Edits to a minibinder for the exodeoxyribonuclease 7 small subunit

The target was the small subunit of bacterial exodeoxyribonuclease 7, an enzyme that degrades single-stranded DNA. The site was a helical surface, with a strip of hydrophobic side chains bordered by charged ones.

Target sequence: MNKKLDFEKALKELERLVKQLEENDLPLEEALKTFENGINLSRYLAKCLDDAEKRIQQLSRNENDEPTLRAWEGDSENL

Starting binder, 86 residues: SDRERFNRVLARLLARFYERYPEAVERAIESGDPDALRRFIPNYLGIITAAKALGAEGDNDEDAEEVVEVGLEILREIRRALKDNA

Backbone model:
Amino acid sequence: MNKKLDFEKALKELERLVKQLEENDLPLEEALKTFENGINLSRYLAKCLDDAEKRIQQLSRNENDEPTLRAWEGDSENL
Amino acid sequence: SDRERFNRVLARLLARFYERYPEAVERAIESGDPDALRRFIPNYLGIITAAKALGAEGDNDEDAEEVVEVGLEILREIRRALKDNA
């Protein structure tokens, strides 16, 4: 799977939904549904970015020291 | 960067949300429909979380703080209305 391509598609869809809200005078019920879709896409995009940033942090810490590897030992109950 | 591109689009979504959702909540409160009110809770929680994250990373914290403050106030109104309809 190409995660960068999936990110780009989702970001473009989010932007499309936002433009729809900005440029159209949607009925309230349609606007709410569009907002719900936008919120769900933003959650997905935020997770994609968080995961990518964690991977970069892991690579940096693995080059410098060991703290990233030890995070899995002490904090399994939190997500 | 990808984070910056996302944050800019997210900020625009939050601006439109801030304009329309308070009206929708007021209508749901007036209707007395608890199912309609409950649907707003996850949306406002999601928006508040996104606004807090955006404010922590963005240069303009004022808009993000306003979205958080208004969102928390609306959540209090929803909780109050659900209590009255229970």
């Amino acid at each position: 799977m190409n995660k960068k391509l999936d990110f780009e598609k989702a970001l473009k869809e989010l932007e499309r939904l936002v433009k729809q809200l900005e440029e159209n005078d949607l009925p309230l019920e349609e606007a709410l549904k569009t907002f719900e879709n936008g919120i769900n896409l933003s959650r997905y995009l935020a997770k994609c970015l968080d995961d990518a940033e964690k991977r970069i942090q892991q690579l940096s810490r693995n080059e410098n020291d060991e703290p990233t590897l030890r995070a899995w030992e002490g904090d399994s109950e939190n997500l | 960067s990808d984070r910056e591109r996302f944050n800019r689009v997210l900020a625009r979504l939050l601006a439109r949300f801030y304009e329309r959702y308070p009206e929708a909540v007021e209508r749901a409160i007036e209707s007395g429909d608890p199912d309609a009110l409950r649907r707003f809770i996850p949306n406002y929680l999601g928006i508040i979380t996104a606004a807090k994250a955006l404010g922590a990373e963005g240069d303009n914290d004022e808009d993000a703080e306003e979205v958080v403050e208004v969102g928390l106030e609306i959540l209090r109104e929803i909780r109050r209305a659900l209590k009255d309809n229970a």

Nothing was measured experimentally; all structures and binding effects were computed. Each design was made from and compared with the current lead, initially the starting binder, which met the target through its first helix.

1. Variant R5W showed a large loss in predicted affinity. Binder Arg5, in helix 1, had formed a salt bridge with target Glu8 and rested against Leu11, despite the like charge of nearby Lys4. Tryptophan is bulky and cannot form that bridge, either of which may have mattered. The variant could not be placed reliably on the target.

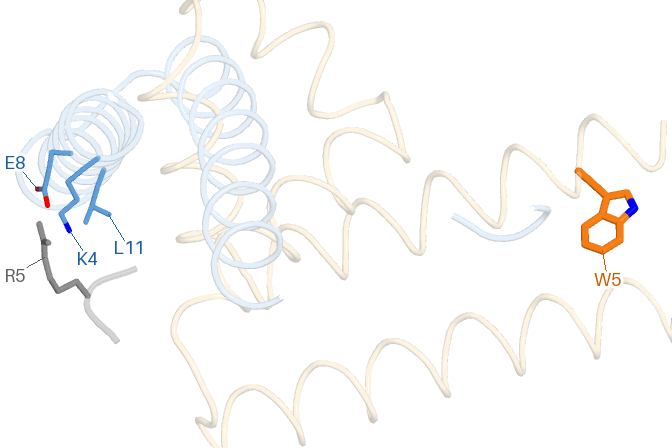
R5W laid onto the earlier pose near target Lys4, Glu8 and Leu11, with the old side chain gray, the new one orange and target residues blue. The close-ups each come from a single predicted structure, whose polar contacts are dashed; only those that persist from model to model count as bonds in the text.

2. Modelled binding after R12H/F17Y was greatly reduced. In helix 1, binder Arg12 had paired with target Glu15 and Glu22, and binder Phe17 had lain against target Phe35. A shorter, mostly neutral histidine probably could not replace those salt bridges, but no dependable pose emerged and the two edits were not separated.

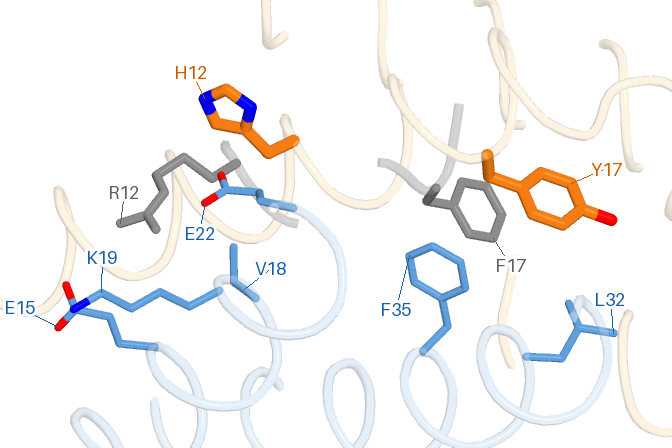
R12H/F17Y laid onto the earlier pose near target Glu15, Val18, Glu22 and Phe35.

3. The predicted effect of L14N/E73D was much weaker engagement than in the current lead. Neither binder Leu14 (helix 1) nor Glu73 (helix 3) had touched the target consistently, and the variant's placement was uncertain, so contacts did not explain the loss.

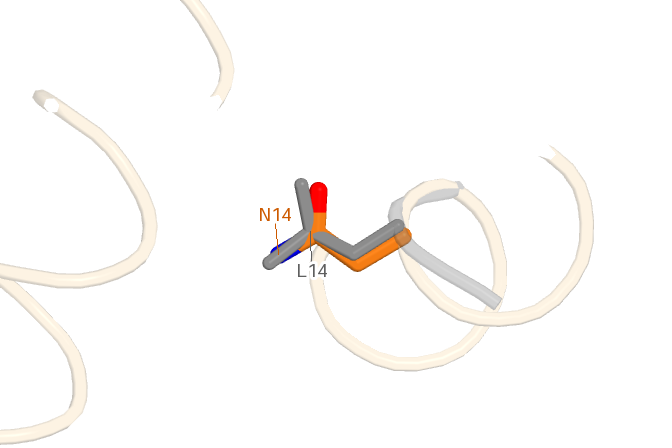
L14N, with no target residue close enough to draw.

4. Variant R3K/F6G showed a large loss in computed affinity. In helix 1, binder Phe6 had nestled among target Leu14, Ser42, Leu45, Ala46 and Leu49, while binder Arg3 had bridged to target Asp50 and Glu53. Lysine kept the charge with less reach, whereas glycine removed the ring and tends to loosen helices. Either edit could have contributed, and no reliable complex was obtained.

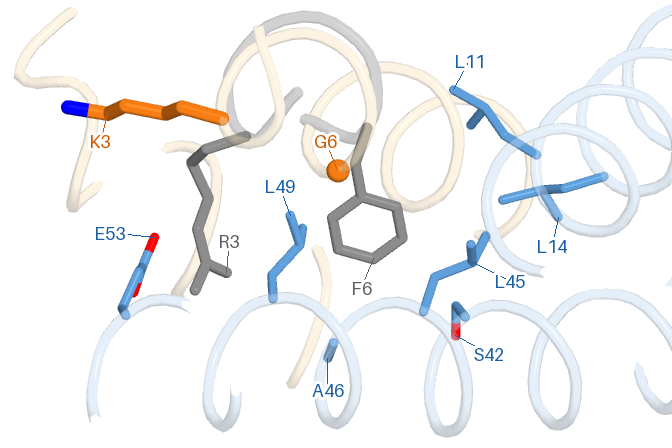
R3K/F6G laid onto the earlier pose near target Leu14, Ser42, Leu45, Leu49 and Glu53.

5. Predicted binding after D2L was reduced. Binder Asp2, at the start of helix 1, had paired with target Lys4 and touched Phe7, close to the like-charged Glu8. Leucine may have suited this charged edge poorly, though its contacts could not be established.

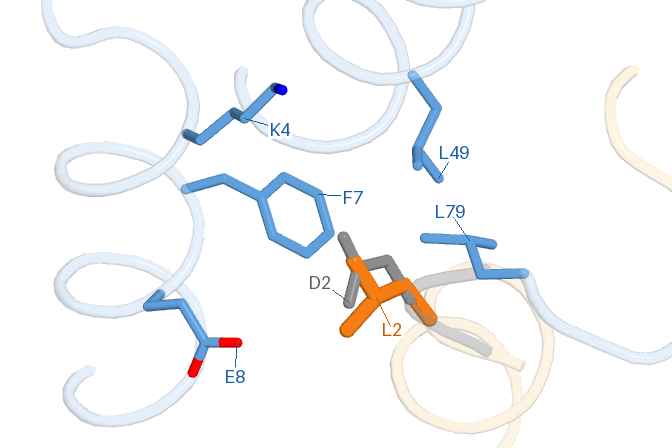
D2L near target Lys4, Phe7 and Glu8.

6. V9G left modelled engagement far below that of the current lead. Binder Val9, in helix 1, had fitted against target Leu11, Leu14 and Glu15. The variant had no trustworthy pose; glycine probably left a gap and made the helix more flexible.

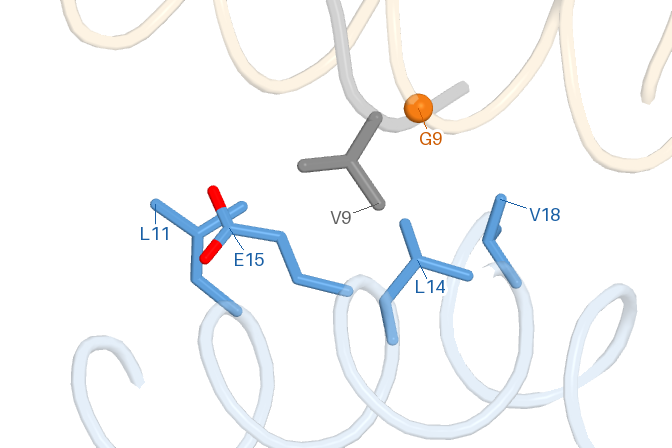
V9G near target Leu11, Leu14, Glu15 and Val18.

7. Variant R12E/L13V gave a large predicted loss in affinity. Glutamate put a negative charge where binder Arg12 had paired with two target glutamates, and valine shortened binder Leu13, which had covered target Val18, Phe35 and Gly38. Repulsion and poorer packing were both plausible, but the complex was too uncertain to show either.

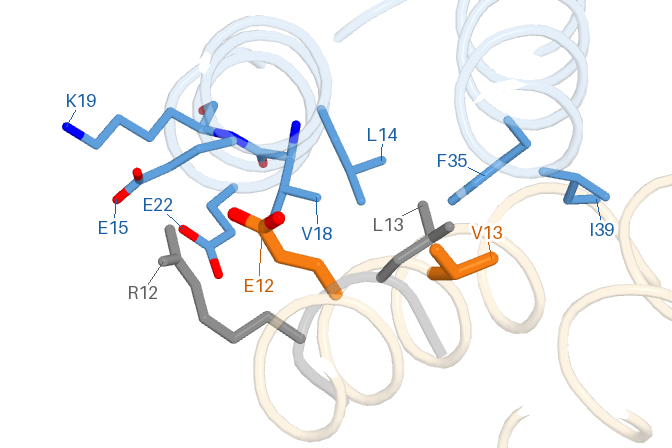
R12E/L13V laid onto the earlier pose near target Glu15, Val18, Glu22 and Phe35.

8. Computed binding after D2Q was about unchanged, and the edit was not kept. Binder Gln2 still touched target Phe7 but lost both the salt bridge to Lys4 and the repulsion from Glu8. These changes may have offset each other, and the bridge itself appeared dispensable.

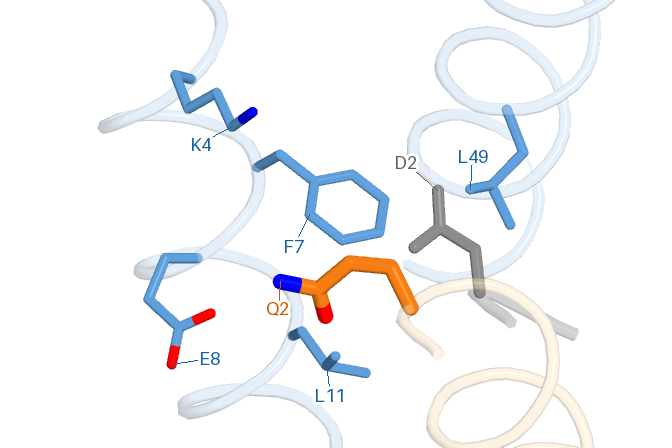
D2Q near target Lys4, Phe7 and Glu8.

9. D2H lowered predicted engagement relative to the current lead. Without a dependable pose, the fate of the contacts with target Lys4 and Phe7 was unknown. Together, the edits at binder position 2 suggested that aspartate or a flexible amide fitted better than a ring or a hydrophobic branch.

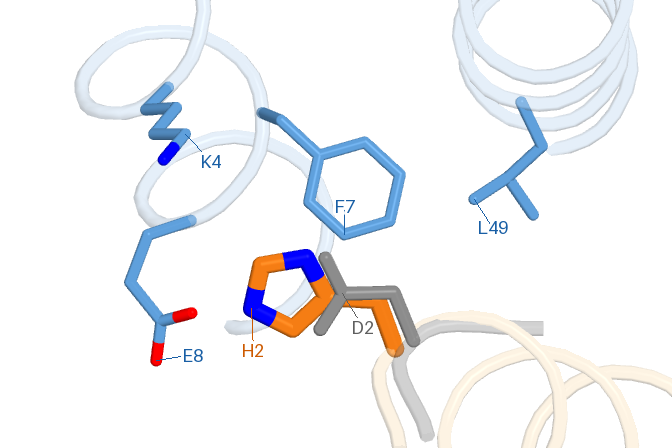
D2H near target Lys4, Phe7 and Glu8.

10. Variant R3Q showed a loss in modelled affinity. Binder Arg3 had lain along target Leu49 and formed salt bridges with Asp50 and Glu53. The variant was not placed with confidence, but neutral, shorter glutamine presumably matched this acidic patch less well.

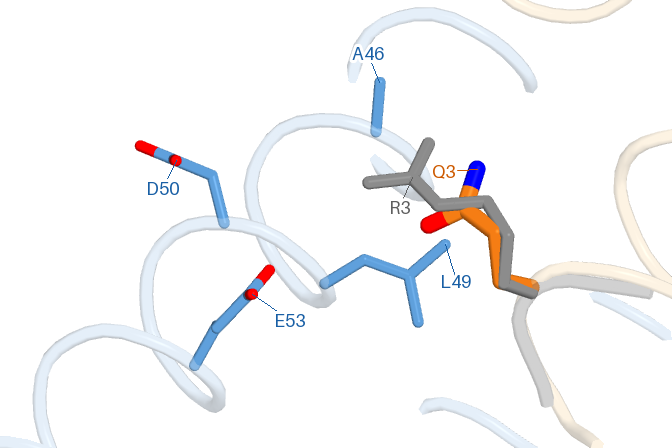
R3Q near target Leu49, Asp50 and Glu53.

11. Predicted binding after L13V alone was sharply reduced. No reliable pose remained, so this half of design 7 was damaging by itself. Valine probably could not span target Val18, Phe35 and Gly38 as binder Leu13 had, and its branching near the backbone is less favorable in helices.

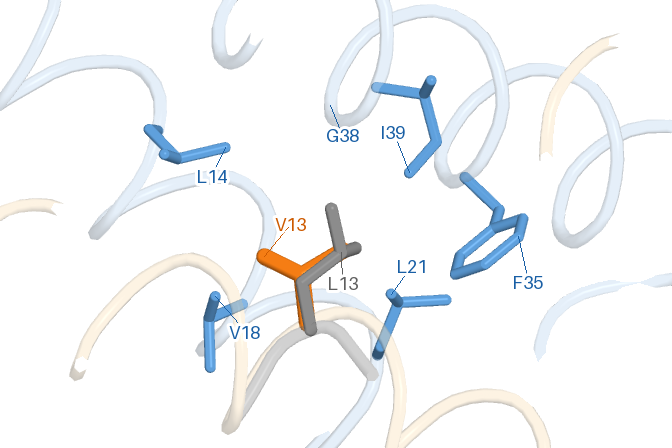
L13V near target Val18, Phe35, Gly38 and Ile39.

12. R20H/V25S greatly improved modelled engagement, and this design became the current lead. Binder Arg20, late in helix 1, had hydrogen-bonded to the backbone of target Leu26 and touched Leu28 and Phe35; histidine retained only the Leu28 contact. Binder position 25 made no consistent contact before or after. The pose shifted: binder Arg16 gained a hydrogen bond to the backbone of target Leu21, binder Tyr21 gained packing and a hydrogen bond with target Glu36, and binder Ala24 left target Leu28. This reseating may have explained the gain, which could not be assigned to either edit alone.

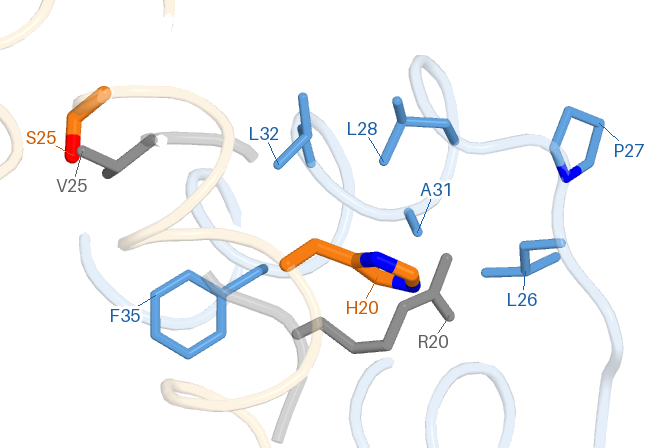
R20H/V25S near target Leu26, Leu28, Leu32 and Phe35.

13. Variant R12Y showed a large loss in computed affinity. Binder Tyr12 still rested on target Val18, but the salt bridges to Glu15 and Glu22 were gone. Consistent with designs 2 and 7, this position seemed to need a long, positively charged side chain.

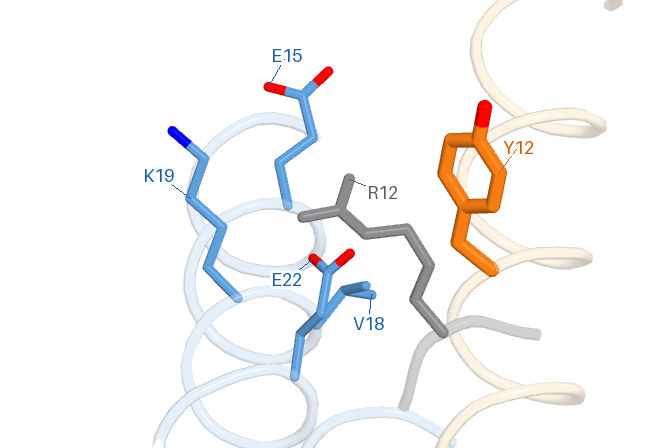
R12Y near target Glu15, Val18 and Glu22.

14. Predicted binding after N43I/D59P was much weaker. Binder Asn43, in helix 2, had hydrogen-bonded to target Glu36, which isoleucine could only lean against. Binder Tyr21 also lost Glu36 and binder His20 lost target Leu28, although binder Arg39 gained a salt bridge to target Glu29. Depriving Glu36 of its partners was a plausible cause, but proline at binder loop position 59, which had no steady target contact, could also have contributed.

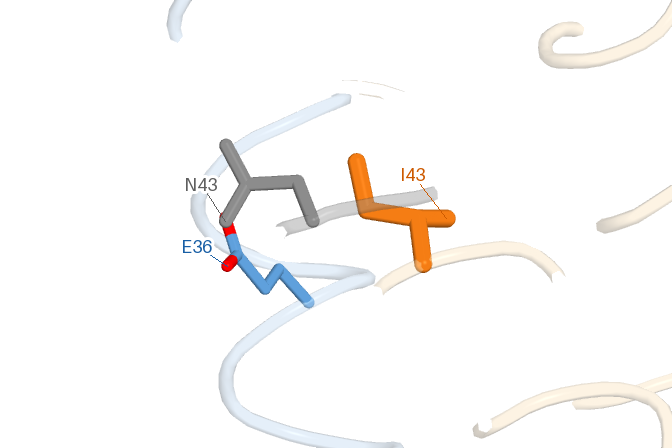
N43I beside target Glu36.

15. L45Q improved computed engagement, and the edit joined R20H/V25S in the current lead. Binder position 45, in helix 2, made no lasting target contact as either leucine or glutamine, so the contacts left this gain unexplained.

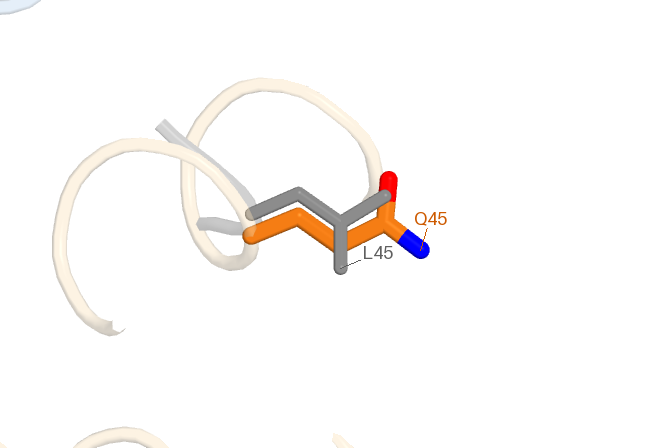
L45Q, with no target residue close enough to draw.

16. Variant L14N/N43I gave a large loss in predicted affinity. Binder Leu14 had only grazed target Ile39, and asparagine made no consistent contact. Binder Ile43 touched target Leu32, Glu36 and Ile39, and binder Arg39 again paired with target Glu29. However, the hydrogen bonds from binder positions 21 and 43 to Glu36 disappeared, and binder Leu13 and His20 lost target Ile39 and Leu28, respectively. Added packing apparently did not compensate, although neither edit was tested alone.

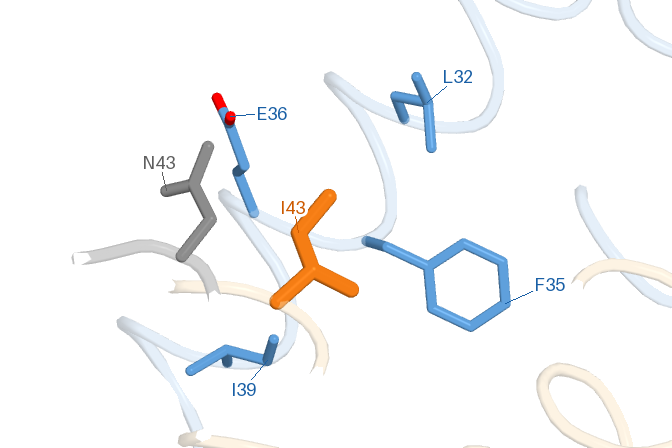
N43I near target Leu32, Phe35, Glu36 and Ile39.

17. Modelled binding after D35A was essentially unchanged, and the edit was not retained. Binder position 35, in helix 2, had no steady target contact in either form. Elsewhere, binder Arg5 no longer sat close to the like-charged target Lys4, without evident benefit.

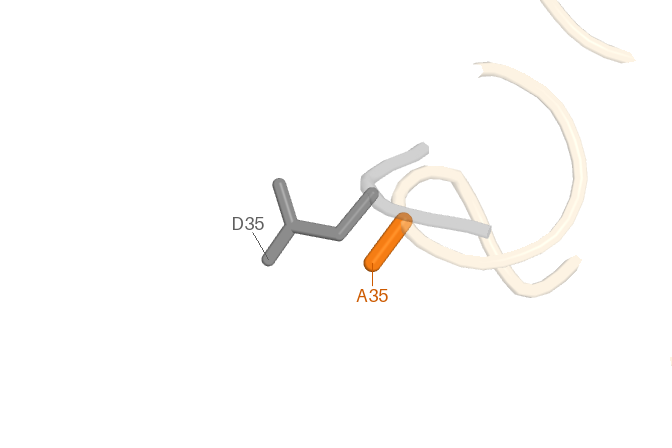
D35A, with no target residue close enough to draw.

The best design overall was design 15, carrying R20H/V25S/L45Q. Its predicted binding was far better than that of the starting binder, and its interface was modelled with confidence.

Final sequence: SDRERFNRVLARLLARFYEHYPEASERAIESGDPDALRRFIPNYQGIITAAKALGAEGDNDEDAEEVVEVGLEILREIRRALKDNA

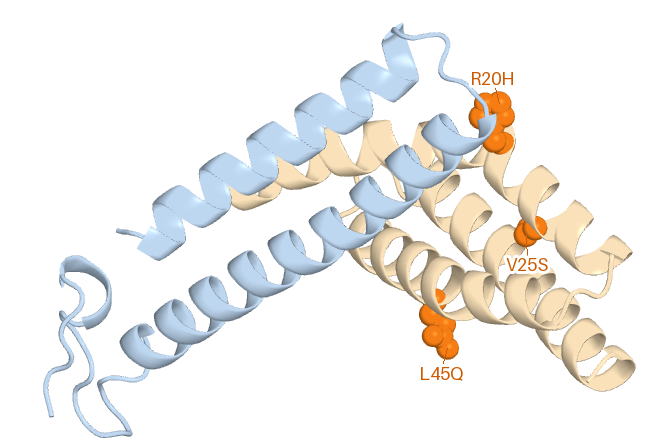
The final complex, with the target pale blue, the binder pale orange and side chains that differ from the start as orange spheres.

The predictions favored a binder helix with a closely fitting hydrophobic face: Phe6 among target Leu14, Leu45 and Leu49; Val9 against target Leu11 and Leu14; and Leu13 across target Val18, Phe35 and Ile39. Binder Phe17 and Ile47 added cover over target Phe35. Alongside this face, the predictions favored arginines opposite the target's acids, with binder Arg3 facing Asp50 and Glu53, binder Arg5 facing Glu8, and binder Arg12 facing Glu15 and Glu22. Binder position 2 accepted aspartate or glutamine.

The preferred pose, reached with binder His20 and Ser25 together, placed His20 on target Leu28 and let binder Arg16 hydrogen-bond to the target backbone. Binder Tyr21 and Asn43 supplied hydrogen bonds to target Glu36, and glutamine was preferred to leucine at binder position 45 without steady contact. The predictions disfavored designs that shrank the central hydrophobic side chains, replaced the salt-bridging arginines, or put leucine or histidine at position 2. Asparagine at binder position 14 and isoleucine at 43 also appeared worth avoiding, though only on the evidence of paired edits.